Design review: a minibinder against a bacterial nucleotidyltransferase domain

The target is a bacterial protein containing a polymerase beta nucleotidyltransferase domain, and the sequence used may be just one domain of it. The site spans an acidic helical stretch, part of another helix and the neighboring loops.

Target sequence: MMTIDTASANDRFGLKPHTISAIQKVFARHPEIRQAVLYGSRAKGTYRPGSDIDLTLFGDALTYTRLDRIETEIDDLLLPYTVDLSLHAQIDNTDLLDHIQRVGQVFYQRDEFEAT

Starting binder, 94 residues: QKLRHIKFSKKQIEFLRENAGEIIKLMKKIAKENEEIEKKVKDPIDDWIKIFEEDPTDKFLTRLFKNGMKIVFKDPENPNAKKLKKLLKEALSQ

The predicted pose of the binder on its target:
Amino acid sequence: MMTIDTASANDRFGLKPHTISAIQKVFARHPEIRQAVLYGSRAKGTYRPGSDIDLTLFGDALTYTRLDRIETEIDDLLLPYTVDLSLHAQIDNTDLLDHIQRVGQVFYQRDEFEAT
Amino acid sequence: QKLRHIKFSKKQIEFLRENAGEIIKLMKKIAKENEEIEKKVKDPIDDWIKIFEEDPTDKFLTRLFKNGMKIVFKDPENPNAKKLKKLLKEALSQ
């Protein structure tokens, strides 16, 4: 039986604020990212300390070339986690899409004034 | 520089597991001696230690190797970076 600990004041998704902020700052440098949605164990509350950070990216202008650059910038953060990034528009596994829809939580939302 | 795709054998992973504490210790020493590195690791360093103590998976150990090499590349003349580089290269030779 899984005990859901939603009362942890500083641990969204089991991650410290500095971890979340560091990743969000990477995303903010790429205006093609309209939204990033977290799914998987950290969205369900079943994570372990070293669990992956599973994120899917929304944005019509995103390409695999851009994704590769984003992944490189994430790697440079020197975090202890595997950050698994995907392009939501490229997901064709219906079970995965259903999972994301059921448990997905907004991790990052582009500011409406970022289009410069 | 293609560290993102490196894959380790079972022997290499066990070497990293046995030496992860020293690897983290050297990374901390280098950070204290280099302001640019210190800025990057001051926040995640406690998470590295906690995850090593609680859940040192093969994925974590692989990331630790990659993070260690990135630190070495940022401060290659630091005596502690030379020690870290030697230790990480020994993992590759397992």

All structures and outcomes here are computed rather than measured, so a change in binding means a change in how a predicted interface is rated. Each step mutates the incumbent, the best binder so far, and is compared with it. The binder's second and third helices lie across the target's Leu78 to Tyr81 loop, while its Arg4 reaches the acidic helix.

The first step pairs D46Q with N67Y. The binder's Asp46 has no steady contact, while its Asn67 rests on the target's Leu78 and hydrogen bonds to the backbone of Leu78 and Leu79. The variant is predicted to perform worse than the incumbent. Gln46 only grazes target Lys16, and Tyr67 keeps the packing but loses the hydrogen bonds, a plausible cost.

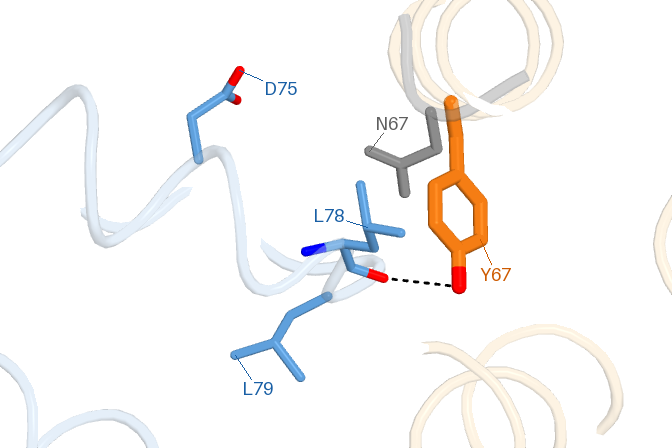
N67Y near target Asp75, Leu78 and Leu79, with the old side chain gray, the new one orange and target residues blue. Here and below, any dashes link polar atoms that lie close in one sampled model; the text counts only contacts that most of the models share.

Next come D43E and D55A. Binder Asp43 lies against the target's His18 and bonds to it through its own backbone, and binder Asp55 forms a salt bridge with target Arg48. With these installed, the design is expected to be an inferior binder. Glu43 preserves its contacts, so suspicion falls on Ala55, which gives up the salt bridge.

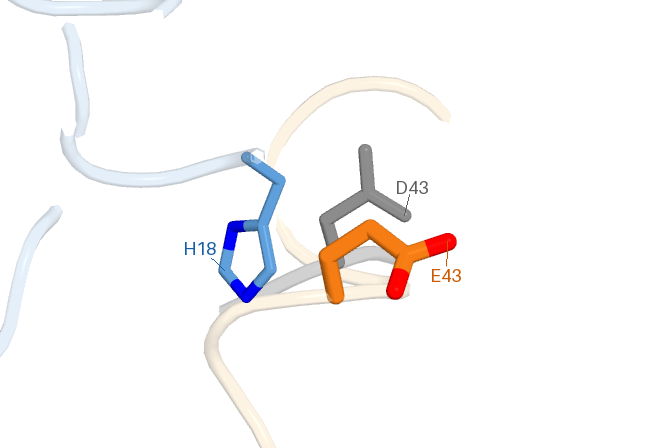
D43E beside target His18.

D47F removes a salt bridge to the target's Lys16, and E54Q alters a residue that just brushes target Pro49. Judged against the incumbent, the pair greatly diminishes predicted binding. Gln54 changes little, but Phe47 settles on target Pro80, and the binder's Trp48 and Ile51 lose some of their hold on that loop. The ring may crowd its neighbors as well as costing a charge pair.

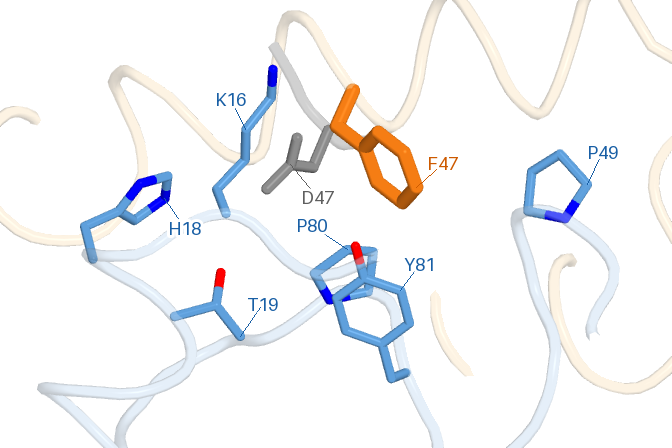
D47F with target Lys16, His18, Pro80 and Tyr81.

K59L and R63L replace a lysine paired with the target's Asp52 and an arginine resting on its Pro80. The modelled result is a large loss. Leu59 hardly reaches Asp52, Leu63 shifts to target Tyr81, and binder Asn67 loses its bond to the Leu78 backbone. The added hydrophobic surface apparently cannot repay the lost polar contacts.

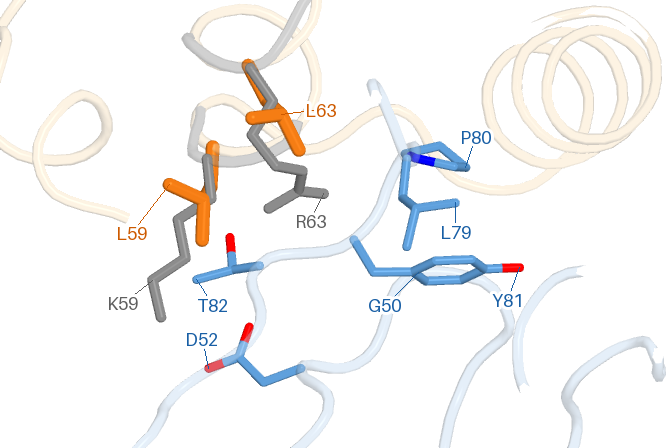
R63L and K59L with target Asp52, Pro80 and Tyr81.

D47W and R63K revisit the binder's salt bridge to Lys16 and its packing on Pro80. The computed outcome is strongly negative for binding. Trp47 leans on the target's Lys16 without pairing with its charge, and Lys63 leaves Pro80 for a salt bridge with target Asp75. Either change could be responsible.

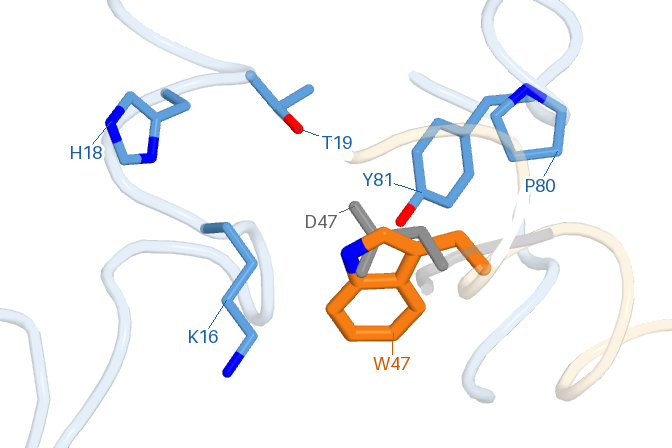
D47W with target Lys16, His18 and Pro80.

The following step combines F8L, at a loop position with no steady target contact, and R63Q, again at the arginine on Pro80. This variant is predicted to perform better and becomes the incumbent. Leu8 stays out of the interface, while Gln63 lies against the target's Pro80 and Tyr81 and hydrogen bonds to its Leu79 backbone. An amide suits exposed main chain and is the likelier explanation, though F8L is not tested separately.

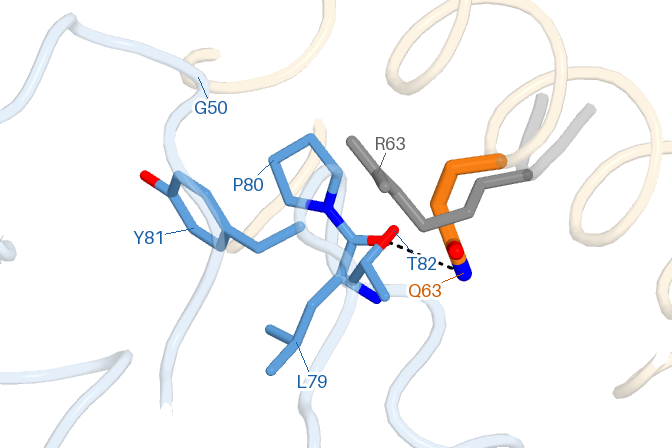
R63Q with target Leu79, Pro80 and Tyr81.

D55E and K59Q alter the binder's salt bridges to target Arg48 and Asp52, respectively. The resulting design is expected to be a weaker binder. Glu55 still pairs with Arg48, but Gln59 offers Asp52 only a neutral hydrogen bond, and binder Lys70 loses its bridge to target Asp76. As with leucine earlier, the missing charge at 59 may matter.

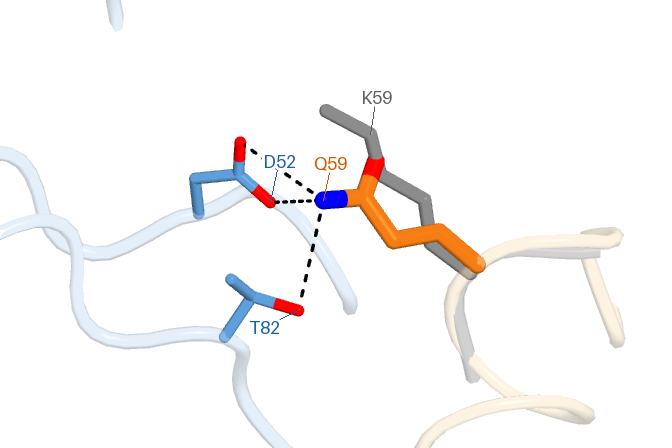
K59Q with target Asp52 and Thr82.

W48Y comes with K74M. The binder's Trp48 hydrogen bonds to the target's Leu78 backbone and packs against Leu78 and Pro80, while its Lys74 skims target Asp76. Together they improve predicted binding, and both are carried forward. Tyr48 keeps the hydrogen bond and sits on Leu79 and Pro80, whereas Met74 scarcely meets Leu78. Binder Pro44 now contacts target His18 and Leu79, suggesting that the smaller ring lets the helix seat more closely.

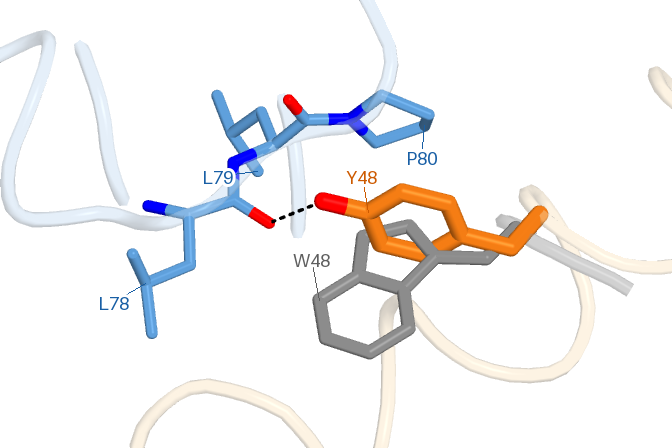
W48Y with target Leu78, Leu79 and Pro80.

R4Q and N67L follow. Binder Arg4 pairs with the target's Asp68, Glu71 and Asp75 and hydrogen bonds to Thr72, while binder Asn67 lies on Leu78 and bonds to the Leu79 backbone. The prediction is a large loss relative to the incumbent. Gln4 makes only glancing contact, Leu67 retains packing alone, and the binder's Lys40 and Val41 come off Leu78. Losing polar anchors at separate places probably loosens the fit.

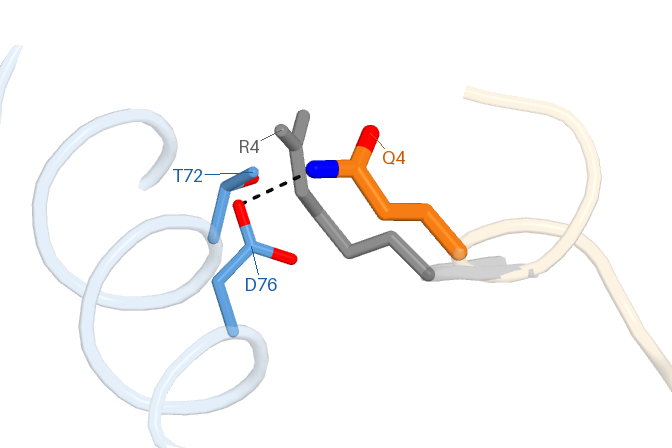
R4Q with target Thr72 and Asp76, the old binder laid onto the new pose.

V41M and I71V change two binder side chains that rest on the target's Leu78. The computed outcome is about flat, and the incumbent stays. Met41 maintains the contact, while the shorter Val71 nearly loses it. This hydrophobic rim seems to tolerate modest changes in size.

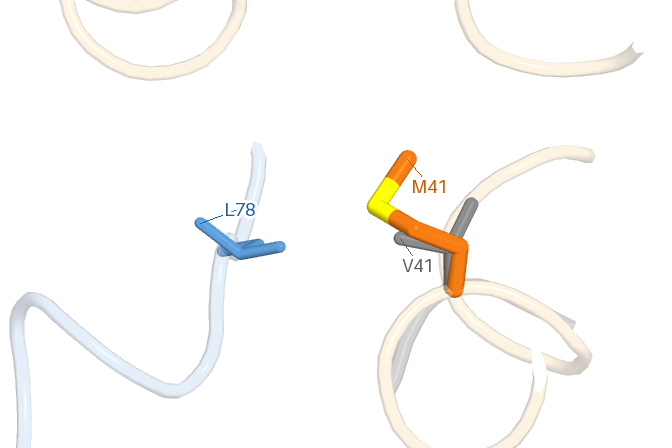
V41M beside target Leu78.

Y48F removes the hydroxyl that bonds to the target's Leu78 backbone, and E54L replaces a glutamate lying on its Pro49. The variant is predicted to perform far worse. Both new residues keep their packing, but the hydrogen bond disappears and binder Pro44 lifts away from target His18 and Leu79. Position 48 appears to need a donor on its ring, although Leu54 may share the blame.

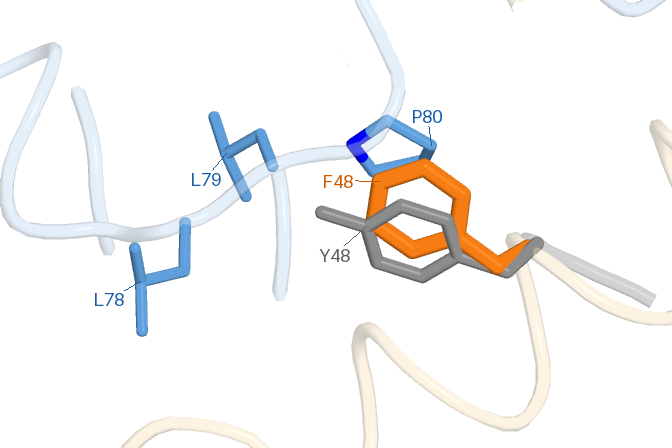
Y48F with target Leu78, Leu79 and Pro80.

Q63I and N67L replace the binder's amides along the central loop. In the incumbent, Gln63 bonds to the backbone of target Leu79 and Tyr81, and Asn67 to that of Leu79. With both mutations installed, the design is expected to be a much poorer binder. Ile63 still covers Pro80 and Tyr81, and Leu67 covers Leu78, but neither can hydrogen bond. Burying the target's polar backbone without partners is a likely penalty.

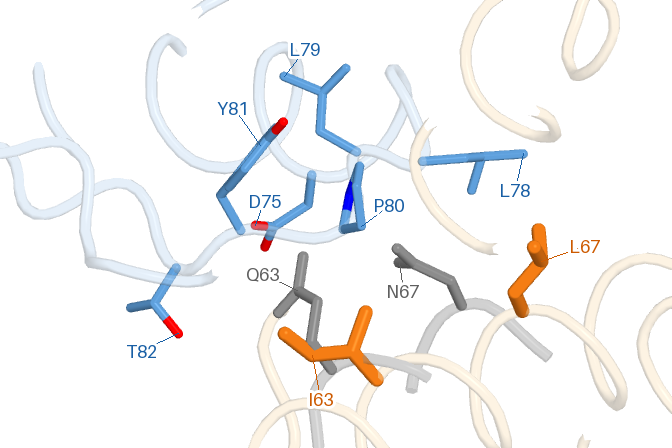
Q63I and N67L along target Leu78, Leu79, Pro80 and Tyr81.

D47R is paired with F60Y. Binder Asp47 now engages the target's His18 as well as Lys16, and binder Phe60 rests on Pro80. Predicted binding is sharply diminished. No reliable binding mode emerges, so contacts cannot explain the result, though an arginine facing Lys16 would turn attraction into repulsion.

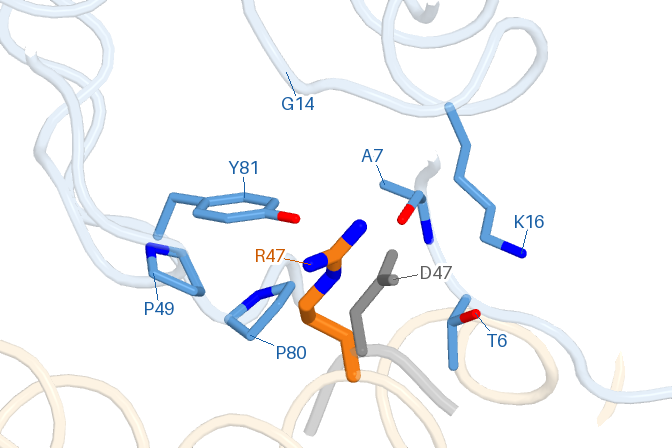
D47R with target Lys16, Pro49, Pro80 and Tyr81.

P44N replaces the proline on the target's His18 and Leu79, while Y48W restores tryptophan in place of the tyrosine bonded to its Leu78 backbone. The modelled result is a loss. Asn44 bonds to the target's Leu77 backbone and Trp48 keeps the bond to Leu78, but binder Gln63 loses its hydrogen bonds to the loop. This fits a preference for tyrosine at 48, without separating it from the loss of proline.

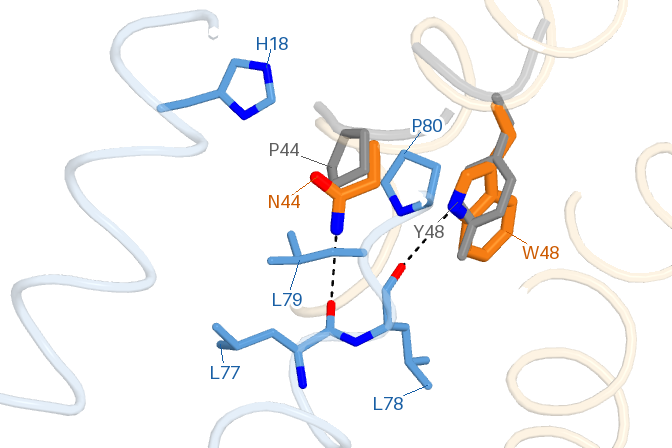
Y48W and P44N with target His18, Leu77, Leu78, Leu79 and Pro80.

K40N and I51P both fall in the binder's second helix. Lys40 bonds to the target's Asp76 backbone and lies on Leu78, and Ile51 nestles among target Pro49, Gly50, Pro80 and Tyr81. The computed outcome is strongly negative. The complex is too uncertain to assign new contacts, but proline could both distort the helix and leave that hollow poorly filled.

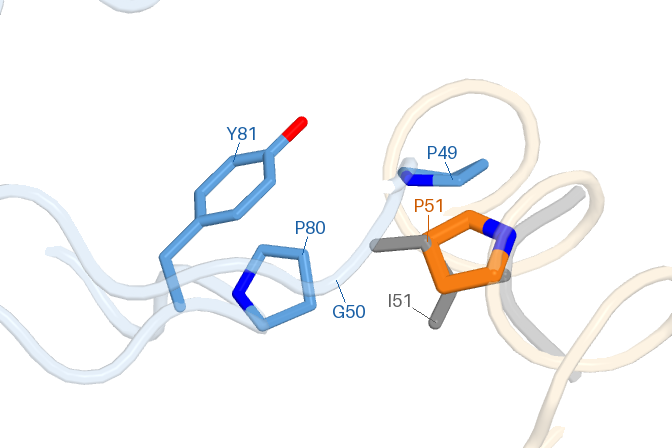
I51P with target Pro49, Gly50, Pro80 and Tyr81.

K59L returns with I71Y, changing the lysine paired with target Asp52 and the isoleucine on target Leu78. The variant is predicted to perform far worse than the incumbent. Tyr71 still contacts Leu78, while Leu59 loses the salt bridge and binder Arg4 sheds part of its grip on the acidic helix. The charge at 59 is again a suspect, though the bulkier ring may contribute.

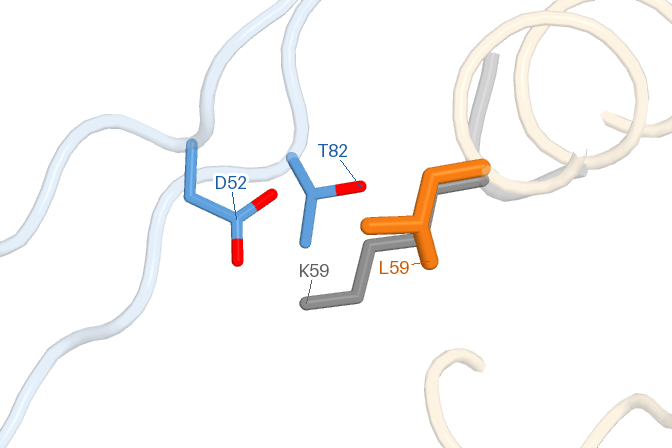
K59L with target Asp52 and Thr82.

D47Y and Q63M replace the aspartate that engages the target's Lys16 and His18 and the glutamine bonded to its Leu79 and Tyr81 backbone. The design is expected to be a far inferior binder. Its placement is too uncertain to interpret, but neither side chain can reproduce the polar interactions it replaces.

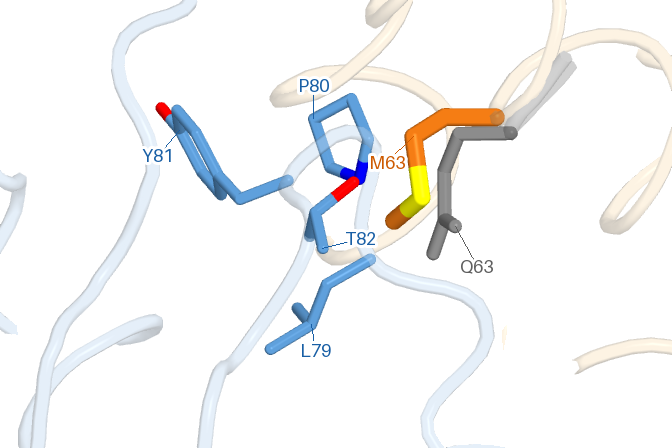
Q63M with target Leu79, Pro80 and Tyr81, the variant laid onto the earlier design's pose.

The best design carries F8L, W48Y, R63Q and K74M. It is predicted to bind better than the starting design, with a confidently modelled interface.

Final sequence: QKLRHIKLSKKQIEFLRENAGEIIKLMKKIAKENEEIEKKVKDPIDDYIKIFEEDPTDKFLTQLFKNGMKIVFMDPENPNAKKLKKLLKEALSQ

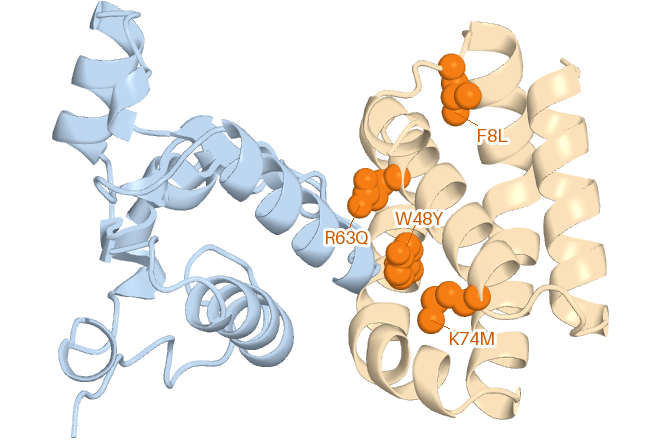
The final complex, with the target pale blue, the binder pale orange and side chains that differ from the start as orange spheres.

The predictions favor a binder that covers the target's Leu78 to Tyr81 loop while hydrogen bonding to its backbone. That means tyrosine at binder position 48, glutamine at 63 and asparagine at 67, with hydrophobic support from Pro44, Ile51 and Phe60. Positions 41 and 71 suit moderately sized aliphatic side chains against Leu78. Around this center, the predictions favor complementary charges: binder Arg4 at the acidic helix, Asp47 at target Lys16, Asp55 at target Arg48 and Lys59 at target Asp52.

Because every mutation is tested with a partner, these assignments remain inferences. The patterns to avoid are an aromatic or positive residue at 47, a neutral one at 59, proline at 51, and purely hydrophobic replacements for the hydrogen bond donors at 48, 63 and 67.